Client: What surface of the target does the binder cover?

Consultant: The target is a Pseudomonadota (S)-ureidoglycine aminohydrolase cupin domain-containing protein, and the binder covers a largely hydrophobic face of its β-sheet. Helices lie across that face, while a binder strand pairs with the sheet's edge. The structures are models, and every effect on binding comes from computation rather than experiment.

Client: Here is the target sequence: MTTWLEHVSEDGKLLTGFWEATPGTYRVTYNADEMVHIFEGKATLKADNGDPVTYIAGDSFLVKAGFKGTWMTQQTVRKIFAIRVPQDATSPFGE

And the starting binder: MSVEEAKELVEDLFEIVKNDDDEVLFRFRPTSNPDEMEEIAEKLFDVAEKLLEEEKDDDLIYAMLAIIVYIQMRYLRRNGIKSYSDFIKFFSR

Predicted complex (target, then binder):
């Protein structure tokens, strides 16, 4: 699994880049909104409280902050990502 | 470029497959003219950053897709790649 950052905004709250992973299954927690564009491969994303959804090359999808679940790479995935950290997420009690 | 013009361009580049509370899925349409897209990519990025700073749910998807286009076009230009299908072949090696 390899990540390559292409851009970080001046305030550090917009991160963009490329990501690659070979087949495998990972527990994931998203603390920020992430837009994903897959340009190669196949992956299944399953929220703890939801049904699995499979994405393939050409798909763009949004994973919202607060997502907890499983990412399964079925065929080596290559993606472009954009991550936006909420500007007012500063409460010691969370959102 | 206006926010409305940027949103229209994003809708020209992506097919909306699903956009509801449970799932957001867009499918990228290959462009026949990546040089034209590159010429407007900086303007798209500027609008997208403004939309993301406002954190409005309705604008989030369009802003993030515009950033995806910007990163893709920037990479194509730097590597001399002329089409989406060539981008896929180049990056997948």
């Amino acid at each position: 699994m390899t990540t390559w950052l292409e851009h970080v905004s001046e305030d550090g709250k917009l991160l963009t880049g490329f990501w690659e992973a070979t087949p495998g299954t990972y527990r994931v927690t998203y603390n920020a909104d992430e837009m994903v564009h897959i340009f190669e491969g196949k992956a299944t994303l399953k929220a703890d409280n939801g049904d699995p959804v499979t994405y393939i090359a050409g798909d763009s999808f949004l994973v919202k902050a607060g997502f907890k679940g499983t990412w399964m790479t079925q065929q080596t995935v290559r993606k472009i990502f954009a991550i936006r950290v909420p500007q007012d997420a500063t409460s010691p009690f969370g959102e | 470029m206006s926010v409305e013009e940027a949103k229209e361009l994003v809708e020209d580049l992506f097919e909306i497959v699903k956009n509801d509370d449970d799932e957001v899925l867009f499918r990228f349409r290959p462009t026949s003219n990546p040089d034209e897209m590159e010429e407007i990519a900086e303007k798209l990025f500027d609008v997208a950053e403004k939309l993301l700073e406002e954190e409005k749910d309705d604008d989030l998807i369009y802003a993030m897709l515009a950033i995806i286009v910007y990163i893709q076009m920037r990479y194509l230009r730097r590597n001399g790649i002329k089409s989406y299908s060539d981008f896929i072949k180049f990056f997948s090696r």

The first variant makes Y75A and I88G in the binder. Tyr75 rests against the target's Phe18, and Ile88 against its Phe39. What happens?

Consultant: Predicted binding is about the same, so the starting binder remains the working design. Ala75 still reaches Phe18, while Gly88 only grazes the target's Phe39 and Glu40. Neither large side chain seems essential here.

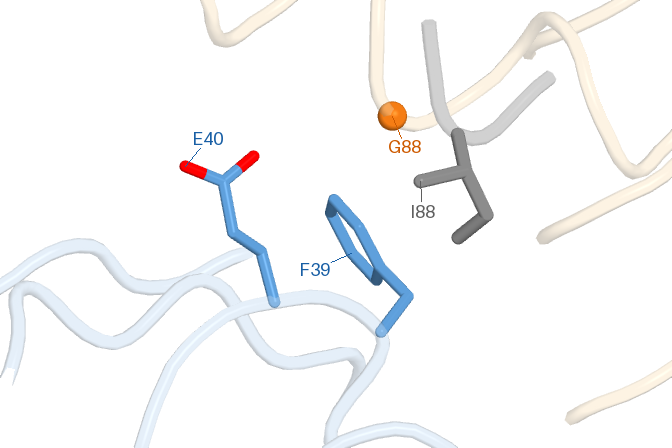
I88G beside the target's Phe39 and Glu40, with the old side chain gray, the new residue orange and target residues blue. These views use one predicted model apiece and draw its polar contacts as dashes; the discussion ignores those that don't recur across predictions.

Client: What about F14K and V24I? Phe14 touches the target's Ser60, and Val24 its Leu62.

Consultant: That variant is predicted to bind more weakly, and it has no reliable pose. Lysine replaces an aromatic ring with a charge, and isoleucine adds bulk to the pairing strand. Either could unsettle the binder's strands.

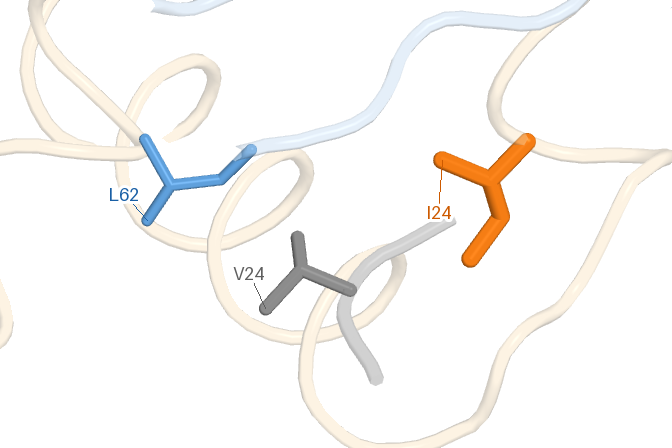
V24I near the target's Leu62, with the variant laid onto the earlier design's pose.

Client: Next are F45N, M64K and F91M. On the target, Phe45 contacts His7 and Leu14; Met64 contacts Glu34, Met35, Ala82 and Ile83; and Phe91 contacts Phe18, Phe39 and Arg78.

Consultant: The result is a predicted loss. The binder's placement is uncertain, but putting asparagine and lysine against mostly nonpolar patches is a plausible cause.

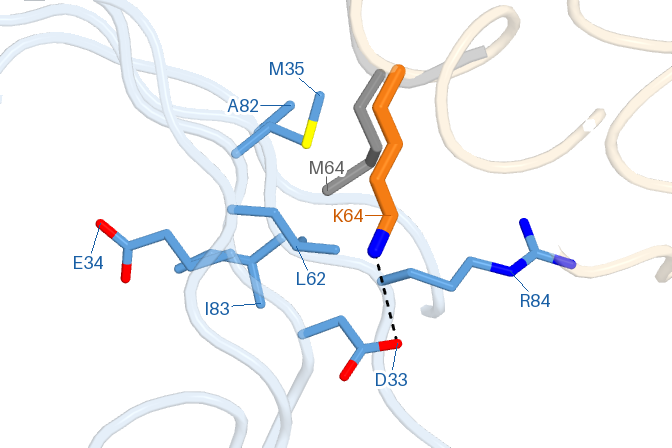
M64K amid target residues including Met35, Ala82 and Ile83.

Client: And M64L alone, at that same spot by the target's Met35 and Ala82?

Consultant: It gives a predicted gain and becomes the working design. Leu64 keeps those two contacts and drops the others. Elsewhere, binder Glu49 gains a hydrogen bond to target His7, though the binder's last helix loses some contacts. Leucine is nonpolar, favors helices and is less flexible than methionine, so it may fit this site at less cost.

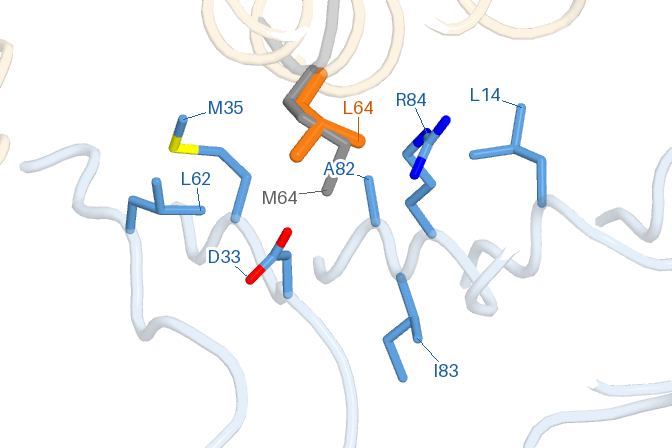
M64L with the target's Met35, Ala82 and neighboring residues.

Client: Now D20R, I68S and F90H. Asp20 skims the target's Lys64, Ile68 sits against its Met35, His37, Ile80 and Phe81, and Phe90 has no lasting target contact.

Consultant: A large predicted loss follows, with no dependable pose. I suspect Ser68, since a small polar group would leave a gap in the middle of the hydrophobic face, but the other substitutions may contribute.

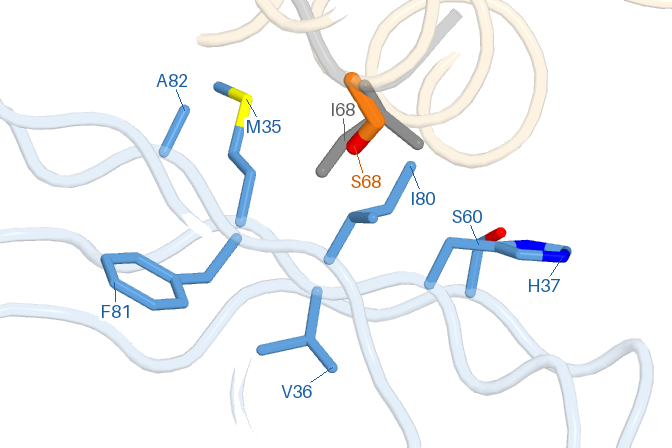
I68S among target residues including Met35, His37, Ile80 and Phe81.

Client: How do V17R, F26Y and Q72V fare? Val17 makes no regular target contact. Phe26 pairs through its backbone with the target's Ser60, and Gln72 hydrogen-bonds to its His37 and touches its Ile80.

Consultant: This variant is predicted to bind more tightly, and all three are carried forward. Tyr26 keeps the backbone bond and also leans on Ser60. Val72 gives up the hydrogen bond and only brushes Ile80, while Arg17 stays clear of the target. Binder Arg27 gains a hydrogen bond to the backbone of target Ala57, although Glu49 loses its bond. A snugger strand pairing may explain the gain, but no single substitution can be credited.

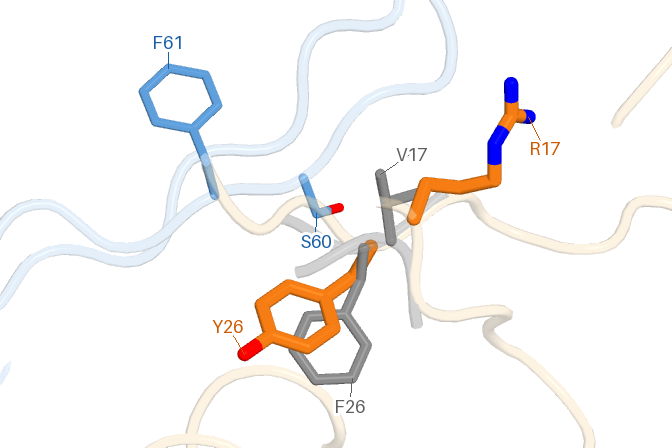
F26Y and V17R, with the target's Ser60 and Phe61.

Client: Then Y26E, L64W and L65V? Tyr26 pairs with the target's Ser60, both leucines touch its Met35, and Leu64 also meets its Ala82.

Consultant: Binding is predicted to be much weaker, and the model cannot place the binder with confidence. Tryptophan may be too large for the site, valine is a poorer helix former, and glutamate removes the strand's aromatic ring.

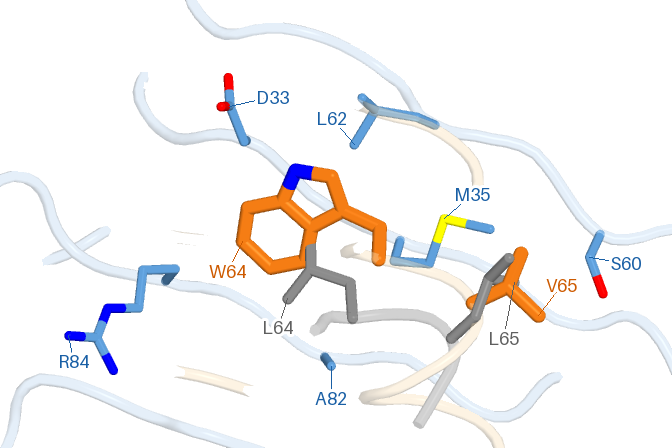
L64W and L65V near target residues including Met35, Leu62 and Ala82.

Client: Consider N19I, L60K and L65M. Asn19 just reaches the target's Val53, Leu60 lies against its Asp33 and Arg84, and Leu65 against its Met35.

Consultant: Together they bring a predicted loss. Ile19 contacts Val53, Met65 retains Met35, and Lys60 forms a salt bridge with Asp33 but leaves Arg84. The contacts don't clearly explain the result, though an exposed salt bridge often barely repays the cost of shedding water.

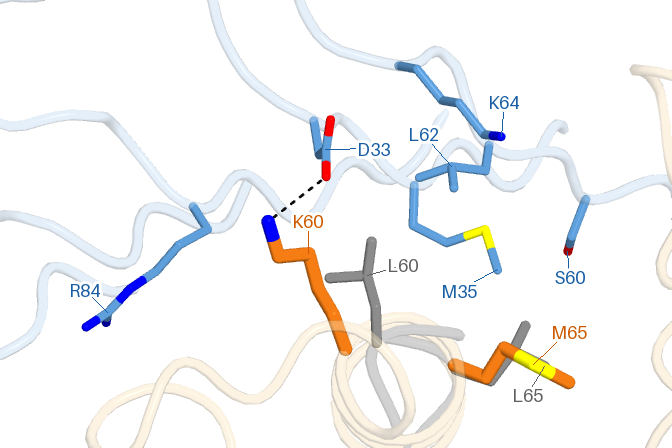
L60K and L65M with target residues including Asp33, Met35 and Arg84.

Client: What of D21V and R27G? Asp21 grazes the target's Pro52. Arg27 forms a salt bridge with its Asp59, bonds to its Ala57 backbone and touches its Gly58.

Consultant: The predicted loss is large. Neither new residue holds a target contact, and binder Leu25 also loses touch with Asp59. Removing arginine is the likelier cause, since glycine erases its polar links and makes the pairing strand more flexible.

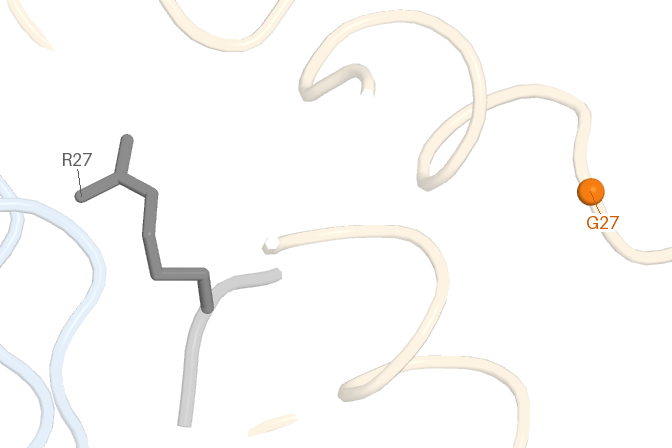
R27G, with the old binder laid onto the new pose and no target residue close enough to draw.

Client: Next, Y26V, L60I and F91H. On the target, Tyr26 meets Ser60, Leu60 meets Asp33 and Arg84, and Phe91 meets Phe39, Glu40 and Arg78.

Consultant: This one is predicted to bind far more weakly. With no trustworthy pose, the cause is open. Position 26 again loses its ring, isoleucine branches close to the helix backbone, and histidine is more polar than phenylalanine.

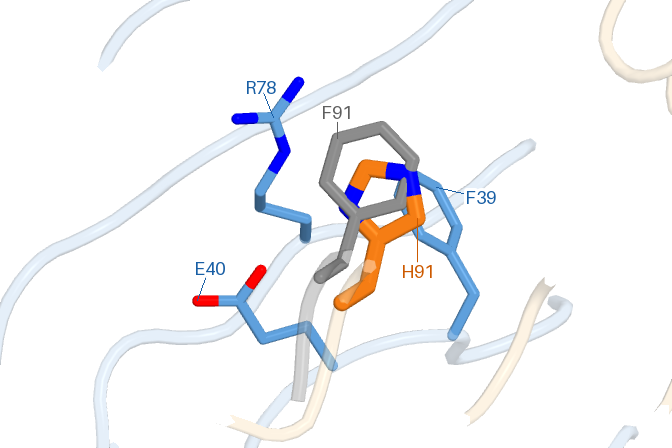
F91H beside the target's Phe39, Glu40 and Arg78.

Client: And E53D with L60F? Glu53 sits near the like-charged target Asp11, and Leu60 is still against the target's Asp33 and Arg84.

Consultant: Weaker binding is predicted. Asp53 leaves the charge repulsion in place, while Phe60 keeps both contacts and adds target Leu62. The extra contact doesn't account for a loss; perhaps the ring fits awkwardly, or the shorter acid suits its loop less well.

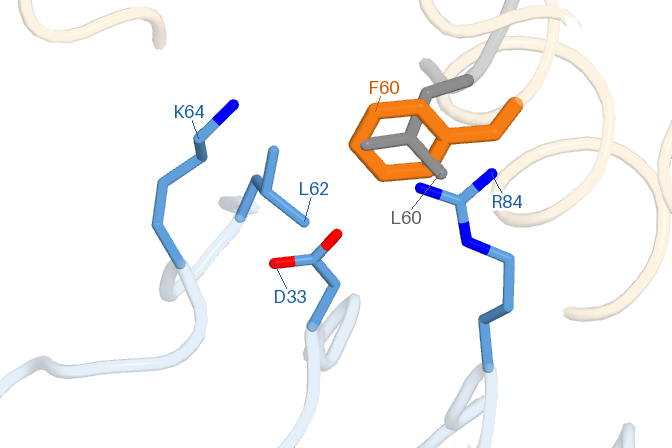
L60F among the target's Asp33, Leu62, Lys64 and Arg84.

Client: Now L25A, L65Y and Y75F. Leu25 lies on the target's Tyr55 and Asp59, Leu65 on its Met35, and Tyr75 on its Phe18.

Consultant: They produce a large predicted loss and no settled pose. Alanine may cover too little of Tyr55, and tyrosine may crowd Met35. Y75F seems less suspect, since even alanine was tolerated there in the first variant.

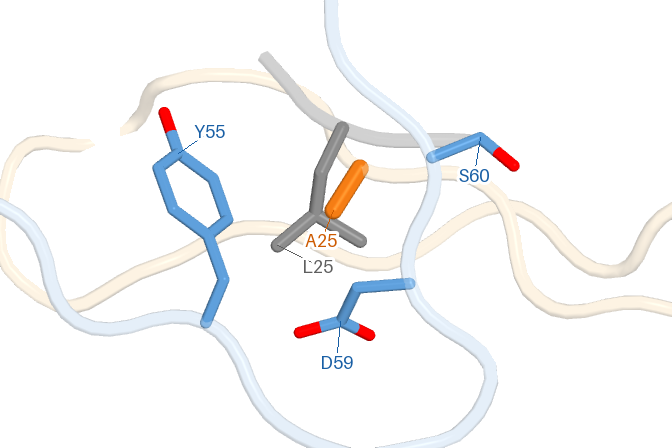
L25A beside the target's Tyr55, Asp59 and Ser60.

Client: What about L25V and I71E? Leu25 has those same Tyr55 and Asp59 contacts, and Ile71 touches the target's Thr16, Phe18 and Ile80.

Consultant: The pair is predicted to bind much more tightly and becomes the working design. Val25 keeps both contacts. Glu71 leaves Phe18, stays against Ile80 and hydrogen-bonds to Thr16. Binder Asn19 and Asp21 now both bond to the backbone of target Thr54, although Phe28 loses its backbone bond to target Gly58. Valine suits strands, and glutamate finds a hydroxyl partner, so either or both could be responsible.

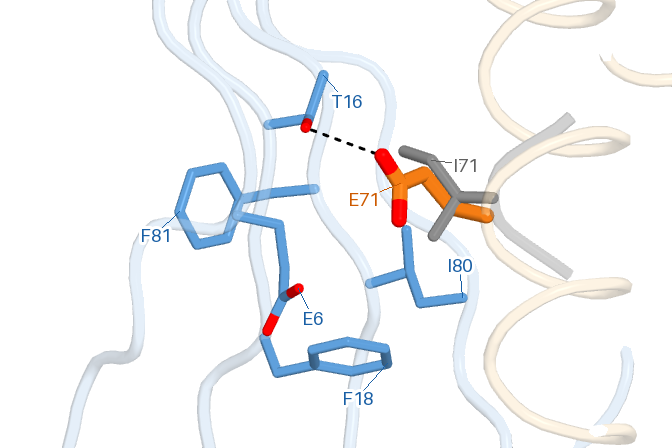
I71E with target residues including Thr16, Phe18 and Ile80.

Client: Then N19D and D21N? Both old residues bond to the target's Thr54 backbone, and Asp21 also touches its Val53.

Consultant: The swap gives a predicted loss. Both bonds disappear: Asp19 merely brushes Val53, and Asn21 shifts toward target Asp51. Asparagine can donate a side-chain hydrogen bond whereas aspartate normally only accepts, so their order probably matters.

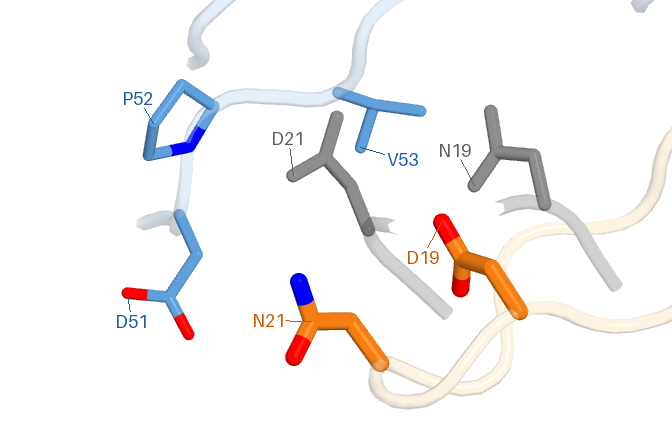
D21N and N19D near the target's Asp51, Pro52 and Val53, with the old binder laid onto the new pose.

Client: How about F28G and L64V? Phe28 rests on the target's His37, and Leu64 on its Met35 and Ala82.

Consultant: That variant is predicted to bind more weakly. Gly28 no longer holds the target, and Val64 retains Met35 but falls short of Ala82. Both remove nonpolar bulk, probably loosening the fit.

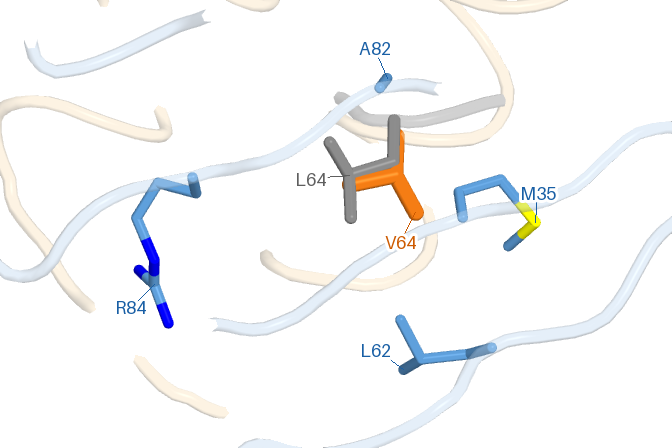
L64V with the target's Met35, Leu62, Ala82 and Arg84.

Client: And L65I with I88R? Leu65 contacts the target's Met35, and Ile88 its Phe39 and Gly58.

Consultant: The outcome is a predicted loss. Ile65 keeps Met35, but Arg88 hardly reaches Phe39, and binder Tyr26 loses its own Met35 contact. Glycine was tolerated at 88 earlier, so arginine's charge or isoleucine's shape at 65 seems a likelier cause than lost contact at 88.

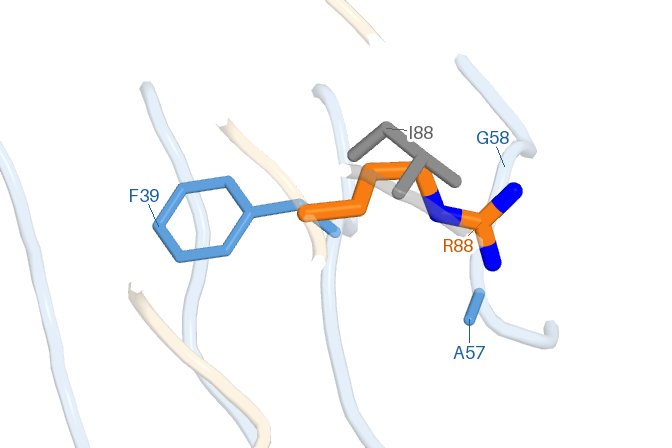
I88R near the target's Phe39, Ala57 and Gly58, with the old binder laid onto the new pose.

Client: Which design comes out best overall?

Consultant: The one carrying V17R, L25V, F26Y, M64L, I71E and Q72V. It has a confidently modelled interface and is predicted to bind much more tightly than the start.

Its sequence is: MSVEEAKELVEDLFEIRKNDDDEVVYRFRPTSNPDEMEEIAEKLFDVAEKLLEEEKDDDLIYALLAIIVYEVMRYLRRNGIKSYSDFIKFFSR

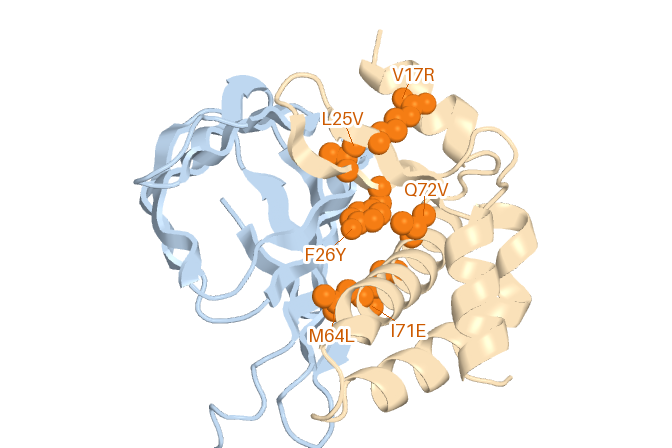
The final complex, with the target pale blue, the binder pale orange and side chains that differ from the start as orange spheres.

Client: So what does this target want from a binder?

Consultant: The predictions favor medium-sized nonpolar side chains over the target's Met35, His37 and Ala82, supplied by binder Leu64, Leu65 and Ile68. Leucine at 64 is the only gain traced to one substitution, so the other preferences are more tentative.

Along the sheet's edge, they favor valine at 25 against target Tyr55, an aromatic residue at 26 paired with target Ser60, arginine at 27 for target Asp59, and phenylalanine at 28 on target His37. Polar groups suit sites with a specific partner: binder Asn19 and Asp21 for target Thr54, and binder Glu71 for target Thr16.

They argue against glycine in the pairing strand, against charged, oversized or undersized residues in the central hydrophobic patch, and against replacing binder Leu60 or Leu65, even when the replacement adds a contact.